# Designing an antibody Fv against an Acinetobacter SinR family protein

The target, a SinR family protein from Acinetobacter: MANYLISYDLIGDKDYEKLFEAIKSIANGYSRPLKSVWIIGHKGEASDIVNALSRYIDNNDKLFVTLVTKDTSWTKTLKDSTREWLKKYIWL

The starting binder, with heavy (HC) and light (LC) chains each numbered sequentially: VH: QITLKESGPTLVKPTQTLTLTCTFSGFPLKKKHRSFSWIRQPPGKALEWLASIWSKGKQTYNPSLKSRLTVTKDTSKNQVVLTMTNMDPVDTATYYCARRIRARLKYWGQGTLVTVSS VL: DIQMTQSPSSLSTSVGDRVTITCRASQDVGYNDAWYQQKPGKAPKLLIYDEDDLNSGVASRFSGSGSGTDFTFTISSLQPEDVATYFCQQYENYRFTFGQGTKLEIK

Co-folded model of the target and the binder:
Amino acid sequence: MANYLISYDLIGDKDYEKLFEAIKSIANGYSRPLKSVWIIGHKGEASDIVNALSRYIDNNDKLFVTLVTKDTSWTKTLKDSTREWLKKYIWL
Amino acid sequence: QITLKESGPTLVKPTQTLTLTCTFSGFPLKKKHRSFSWIRQPPGKALEWLASIWSKGKQTYNPSLKSRLTVTKDTSKNQVVLTMTNMDPVDTATYYCARRIRARLKYWGQGTLVTVSS
Amino acid sequence: DIQMTQSPSSLSTSVGDRVTITCRASQDVGYNDAWYQQKPGKAPKLLIYDEDDLNSGVASRFSGSGSGTDFTFTISSLQPEDVATYFCQQYENYRFTFGQGTKLEIK
């Protein structure tokens, strides 16, 4: 089990609700610190996440996935619930 | 330029079936992203969502009205059609169609007032 | 089903005043909140989507914020052309729910 950052640029007018549902469905716990950024727990590798999500984006959309470590920081302007989730699941 | 226009009867008798057509034009070059919603507003009252038809043809309905509603899409005519059965005077409202982009209602038709009375 | 409870139902204030309208969702809808302006006899106009993004062509005096369940719409300095009814909307899970509306008037 590891934590991953998922980031995207969604350029098209596609209905991306299926992308968001897919992110939630593959996650073992998730947070959405930014509108374009999710952090999820996942048993597989980053490439498994990219493969699982690729069908929900258009060919001009961009998807990036990387491992998250305890050396993670944020500004106090994130929502309170997001900051508490990150402290609990990323720092501890 | 994207335009939407509602057409159909403006007067309907109780128990009759209402059929409204939304005709659209001027949307982005890609046709595959055509998702639409029907919303109504009784005079002086709040907006009420009725139904949506999504780009892949999925239909979603307001649960309280689902048994009375059908939404369909005719891509050859650039039209979305709403059918509402068993009309009643409480259904008197302005009916809007709207183009849905990323789950939000960005472009709206001018609306058509439908009066239900005997 | 997700309910949106909007307050106040009406508001009368002066040109130049700060206006605040709130909506509470019955469950967490994330960023999936939008705000519409409707003038008499006209279709609603989208002002704010995804909680705090301004729709193109919308004046910067309009803003939004939220917590996933509690959303706020603000006009920083009321202008005469802002007299309208305002609606919030959630769009989580393929369904739409509107708030009851807030009728904004100038004293």

Every structure and effect on binding described here comes from computational prediction, not laboratory measurement.

## Candidate 1

True or false: swapping HC lysine 56 to aspartate and HC threonine 60 to tyrosine strengthens predicted binding. True, it improves, and this candidate becomes the reference, the design that subsequent swaps build on.

In CDR-H2, HC Lys56 puts a positive charge beside target Lys18, whereas aspartate forms a salt bridge with it. HC Tyr60 only grazes that lysine, so the charge reversal is the likelier cause, though neither swap is tested alone.

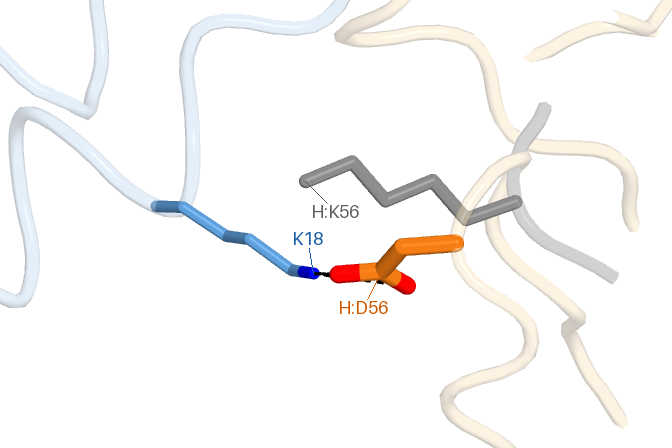
HC lysine 56 to aspartate beside target Lys18, with the old side chain gray, the new orange and the target blue. Only one of the repeated predictions is pictured each time, with dashes for its possible hydrogen bonds; the discussion ignores those that don't recur across predictions.

## Candidate 2

True or false: relative to the reference, HC serine 35 to tyrosine with HC arginine 99 to alanine would favor modelled binding. False; it would strongly disfavor it, so the reference stays.

HC Ser35 hydrogen-bonds to target Asp15, and HC Arg99 to the backbone of target Asp13. The candidate cannot be placed reliably on the target, so crowding by tyrosine and lost bonds are only possibilities.

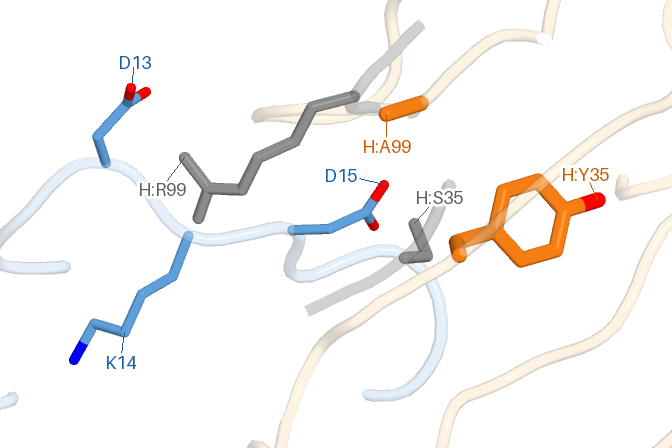
HC serine 35 to tyrosine and arginine 99 to alanine, near target Asp13, Lys14 and Asp15.

## Candidate 3

With HC proline 28 to serine and HC alanine 103 to glycine, is the antibody predicted to bind less or more avidly? More avidly, and both swaps carry forward.

HC position 28 makes no lasting contact either way. In CDR-H3, a backbone hydrogen bond from HC position 103 to target Asp15 fades, while HC Arg102 gains packing against target Leu10. These contacts hardly explain the gain; greater loop freedom might.

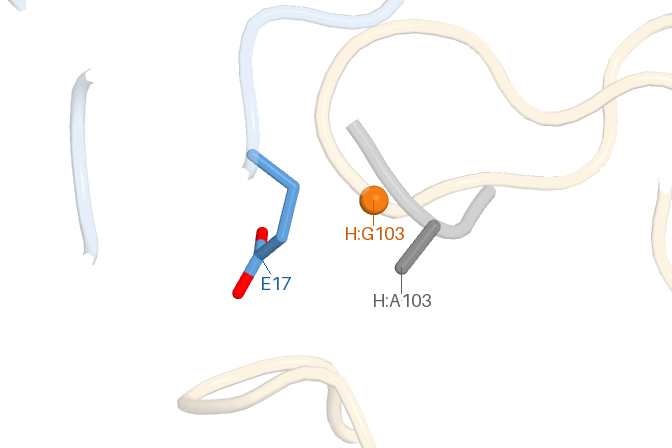
HC alanine 103 to glycine, near target Glu17.

## Candidate 4

Do HC arginine 100 to lysine and LC glycine 30 to asparagine affect predicted binding? They seem to: it improves, giving a new reference.

HC Arg100 forms a salt bridge with target Glu17 but only rests against target Asp15; lysine pairs with both acids. LC Asn30 adds a backbone hydrogen bond to target Arg32, where glycine merely brushes target Lys79. Either swap could be responsible.

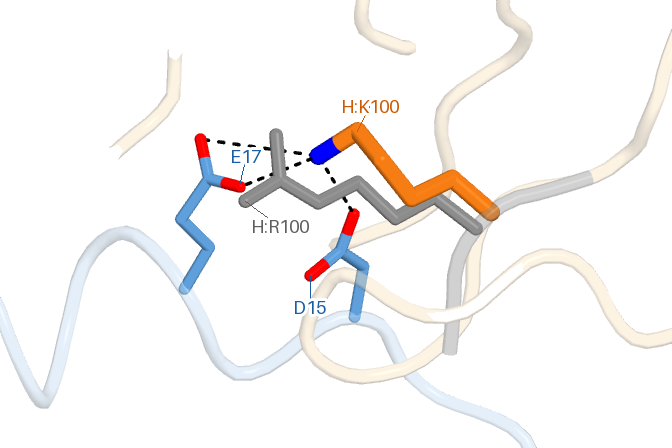
HC arginine 100 to lysine, with target Asp15 and Glu17.

## Candidate 5

Do HC lysine 58 to aspartate, LC asparagine 30 to isoleucine and LC tyrosine 94 to phenylalanine weaken the modelled interaction? No, it tightens, and all three join the reference.

HC Asp58 replaces a positive charge near target Lys18 with a second salt bridge. LC Ile30 keeps the backbone bond and adds packing against target Lys79. LC Phe94 lies against target Glu17, Lys18 and Glu21, a helix that tyrosine only skims. The carbon stems of these charged residues plausibly suit nonpolar partners.

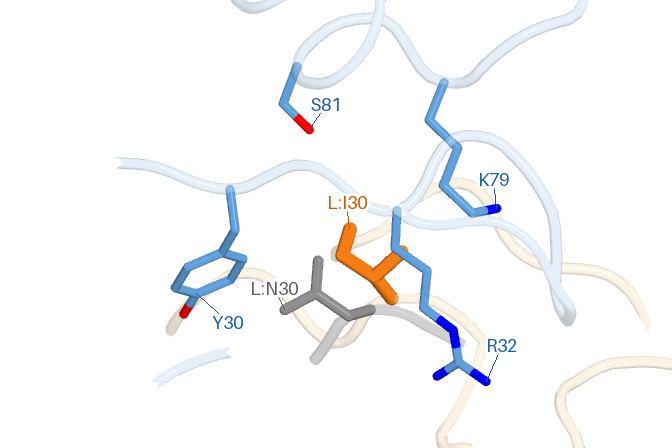
LC asparagine 30 to isoleucine, among target Tyr30, Arg32, Lys79 and Ser81.

## Candidate 6

True or false: HC lysine 100 to glutamate with LC phenylalanine 94 to tyrosine strengthens predicted binding. False; it gets much weaker, and neither is kept.

No dependable bound structure emerges. Earlier designs tolerate LC Tyr94, so suspicion falls on glutamate, which puts a negative charge where lysine pairs with target Asp15 and Glu17.

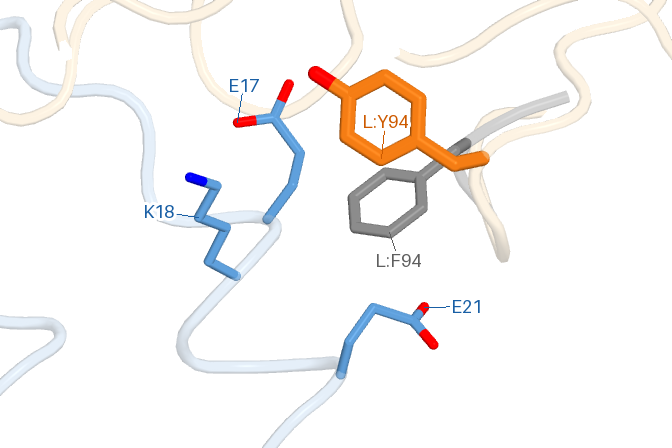
LC phenylalanine 94 to tyrosine, beside target Glu17, Lys18 and Glu21.

## Candidate 7

True or false: HC aspartate 56 to serine with LC glutamate 51 to isoleucine would favor computed binding. False; it would sharply disfavor it, and the reference holds.

Two salt bridges disappear at the swapped sites. HC Ser56 offers target Lys18 only a hydrogen bond, and LC Ile51, in CDR-L2, loses hold of target Lys79.

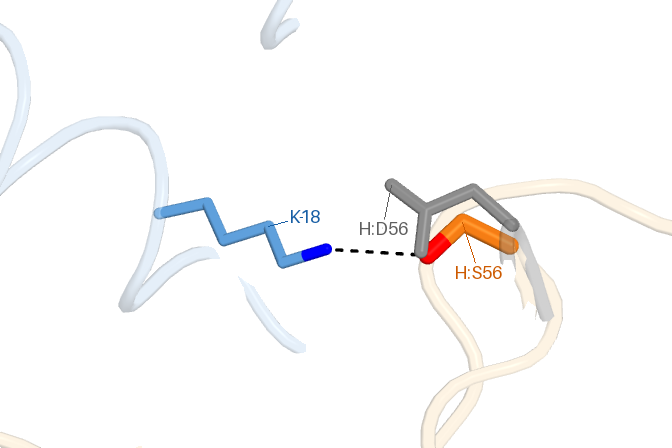
HC aspartate 56 to serine, beside target Lys18.

## Candidate 8

Would you expect less or more avid binding from HC glycine 103 to asparagine with HC lysine 106 to glutamate? Far less avid, by prediction, so both are dropped.

In the current reference, HC Gly103 bonds through its backbone to target Asp15, and HC Lys106 pairs with target Asp13. Both contacts vanish. Asparagine may crowd the loop, and glutamate may repel the target's acid.

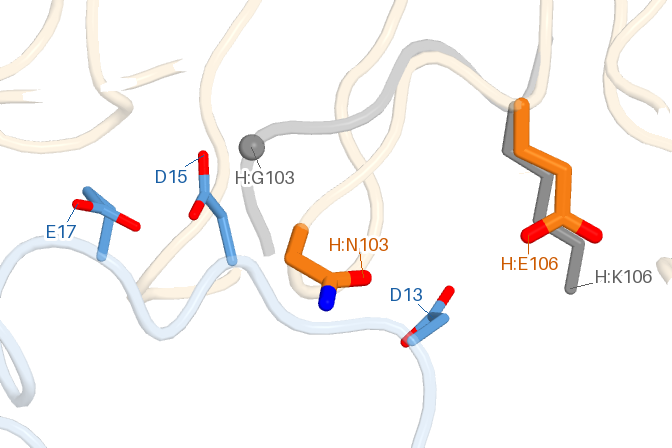
HC glycine 103 to asparagine and lysine 106 to glutamate, near target Asp13, Asp15 and Glu17.

## Candidate 9

Do HC serine 35 to glutamine, HC arginine 102 to lysine and LC asparagine 32 to aspartate affect modelled binding? They seem to: it weakens greatly, and none is retained.

HC Arg102 bonds to the backbone of target Leu10 and rests on target Tyr16; lysine does neither, suggesting that charge alone is insufficient. HC Gln35 holds target Asp15 only through a backbone bond, and LC position 32 trades a hydrogen bond with target Arg32 for a salt bridge with target Lys79.

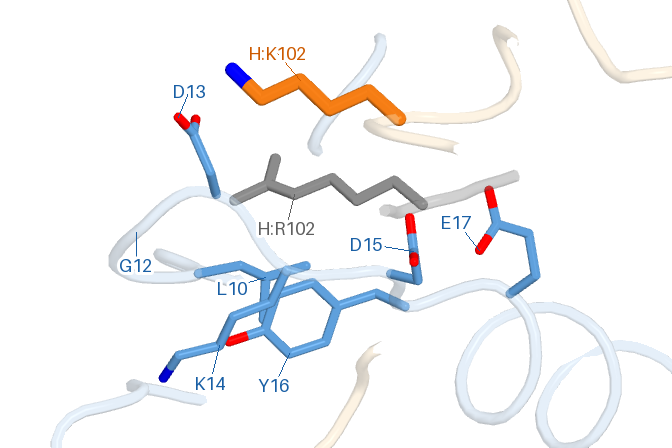
HC arginine 102 to lysine, near target Leu10, Asp15 and Tyr16.

## Candidate 10

Do HC arginine 102 to methionine and LC tyrosine 31 to methionine weaken the predicted interaction? Yes, severely, so the reference stands.

HC Met102 packs against target Tyr16, Glu17 and Phe20 but loses the bond to target Leu10. LC Tyr31 spans target Arg32 through Lys35, plus Lys79, whereas methionine reaches only target Lys35. Flexible chains apparently substitute poorly for these flat, hydrogen-bonding groups.

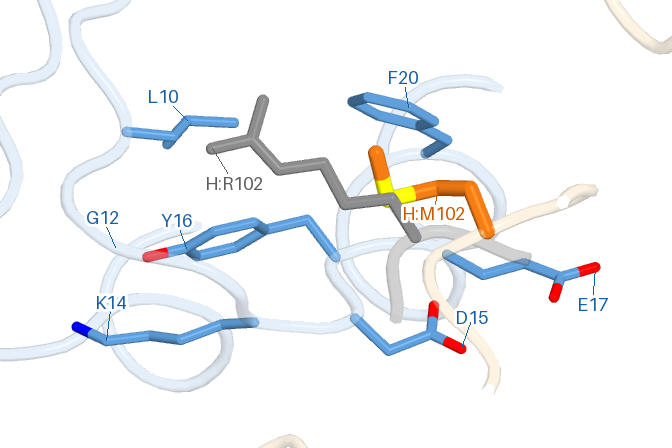
HC arginine 102 to methionine, near target Leu10, Tyr16, Glu17 and Phe20.

## Candidate 11

True or false: LC tyrosine 31 to phenylalanine with LC glutamate 51 to isoleucine strengthens computed binding. False; it gets far weaker, and both are discarded.

Lacking a hydroxyl, LC Phe31 keeps some packing but loses the hydrogen bond to the backbone of target Pro33. LC Ile51 again forfeits the salt bridge with target Lys79.

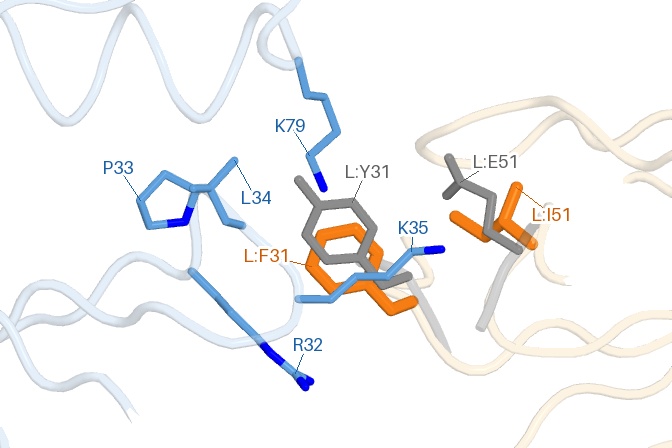
LC tyrosine 31 to phenylalanine and glutamate 51 to isoleucine, near target Pro33, Lys35 and Lys79.

## Candidate 12

True or false: HC lysine 32 to arginine with LC glutamate 51 to isoleucine would favor predicted binding. False; it would heavily disfavor it, leaving the reference unchanged.

HC Arg32 turns a glancing contact with target Asp58 into a salt bridge and bonds to the backbones of target Arg55 and Ile57. Yet all three candidates with LC Ile51 fare badly, which points to its missing bridge with target Lys79.

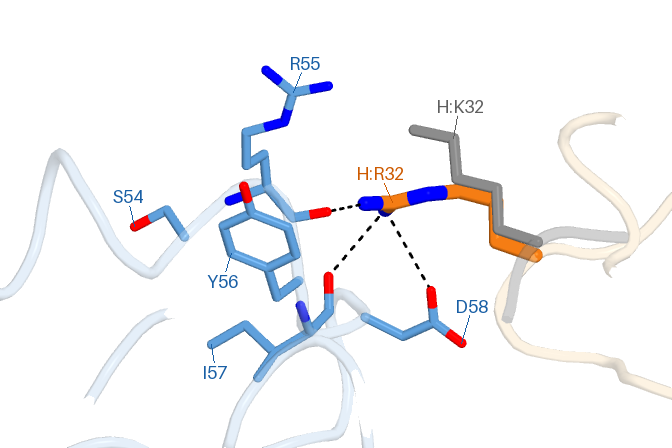
HC lysine 32 to arginine, beside target Arg55, Ile57 and Asp58.

## Candidate 13

Is modelled binding less or more avid with HC serine 35 to glycine, HC isoleucine 101 to valine and LC aspartate 52 to tryptophan? About equally avid, so the reference remains.

HC Gly35 loses the hydrogen bond to target Asp15, but HC Trp54 gains one, perhaps compensating. HC Val101 preserves packing against target Asp13, and LC Trp52 replaces a salt bridge to target Lys35 with packing.

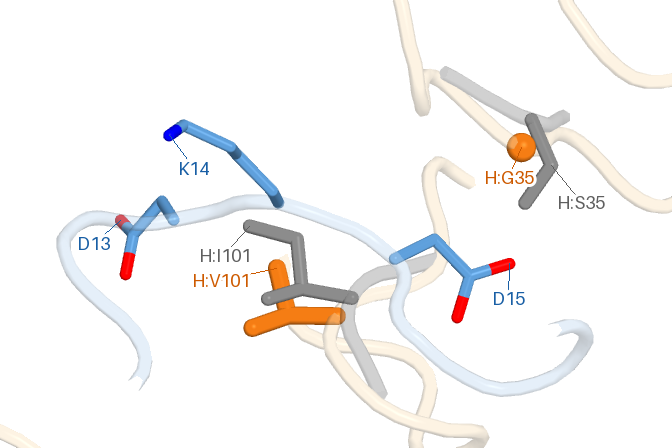
HC isoleucine 101 to valine and serine 35 to glycine, near target Asp13, Lys14 and Asp15.

## Candidate 14

Do HC arginine 102 to tyrosine and LC glutamate 51 to histidine alter predicted binding? Apparently so: it falls steeply, and neither carries forward.

HC Tyr102 reaches target Glu17, Phe20 and Arg32 but abandons target Leu10 and Tyr16. LC His51, lacking a negative charge, loses target Lys79 just as isoleucine does.

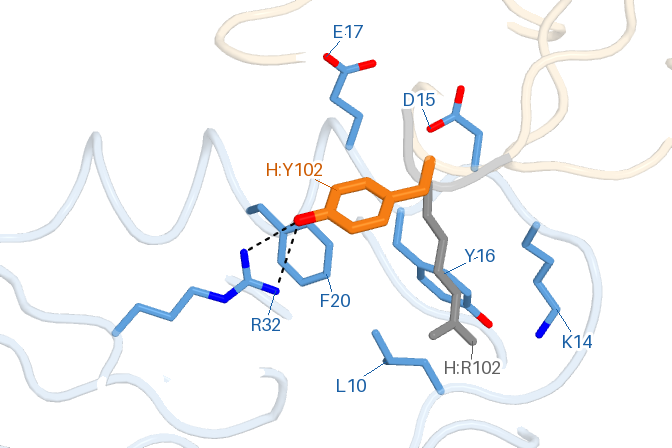
HC arginine 102 to tyrosine, among target Leu10, Tyr16, Phe20 and Arg32.

## Candidate 15

Do HC glycine 103 to alanine and LC tyrosine 31 to phenylalanine weaken the computed interaction? Yes, by a wide margin, and both are set aside.

HC position 103 loses its backbone bond to target Asp15, neighboring HC Arg102 its bond to target Leu10, and LC position 31 its bond to target Pro33. The added methyl, the missing hydroxyl or both could be to blame.

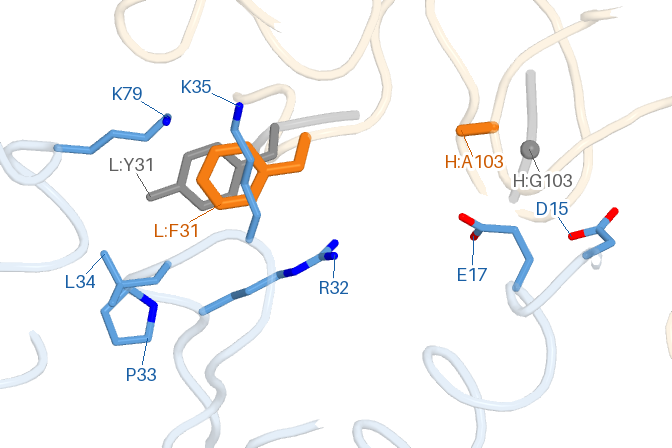
LC tyrosine 31 to phenylalanine and HC glycine 103 to alanine, with target Asp15, Glu17 and Pro33.

## Candidate 16

True or false: HC isoleucine 101 to asparagine with LC phenylalanine 94 to asparagine strengthens predicted binding. False; it drops greatly, and neither is adopted.

HC Asn101 exchanges packing against target Asp13 for a hydrogen bond, while LC Asn94 loses target Glu17, Lys18 and Glu21. The new polar contact probably cannot repay the lost packing.

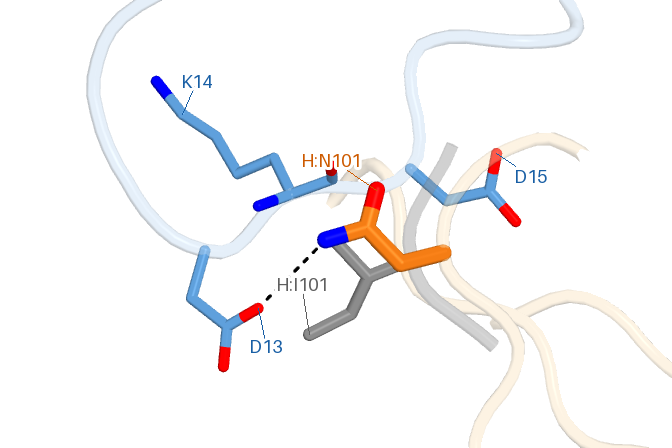
HC isoleucine 101 to asparagine, near target Asp13, Lys14 and Asp15.

## What the target asks of a binder

The best design overall is candidate 5, predicted to bind far better than the start, with a confidently modelled interface: VH: QITLKESGPTLVKPTQTLTLTCTFSGFSLKKKHRSFSWIRQPPGKALEWLASIWSDGDQYYNPSLKSRLTVTKDTSKNQVVLTMTNMDPVDTATYYCARKIRGRLKYWGQGTLVTVSS VL: DIQMTQSPSSLSTSVGDRVTITCRASQDVIYNDAWYQQKPGKAPKLLIYDEDDLNSGVASRFSGSGSGTDFTFTISSLQPEDVATYFCQQYENFRFTFGQGTKLEIK

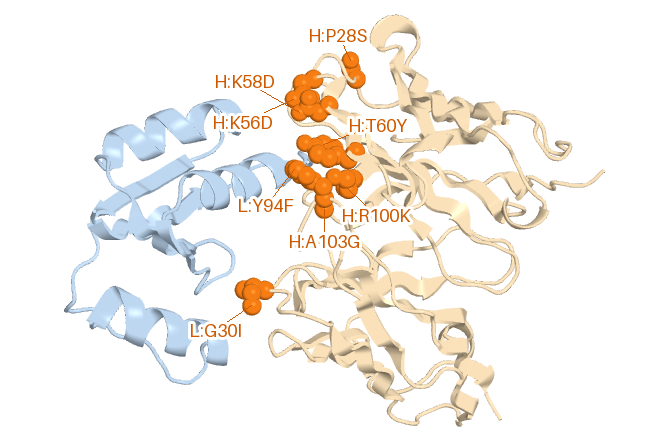
The final complex, with the target pale blue, the binder pale orange and side chains that differ from the start as orange spheres.

The predictions favor matching charge patch by patch. Target Asp13, Asp15 and Glu17 suit the positive HC Lys100 and Lys106. The target's lysines suit acids: HC Asp56 and Asp58 for target Lys18, and LC Glu51 for target Lys79.

They also favor particular shapes: arginine at HC 102 to reach the backbone of target Leu10, glycine at HC 103, tyrosine at LC 31 to cover the loop around target Pro33, and nonpolar side chains at HC 101, LC 30 and LC 94. HC 35 appears best kept small, while LC 52 seems more tolerant.

Because the swaps come in groups, these preferences are inferences. They argue against placing like charges together, removing the acid at LC 51, or trading the hydrogen bonds of HC Arg102 and LC Tyr31 for packing alone.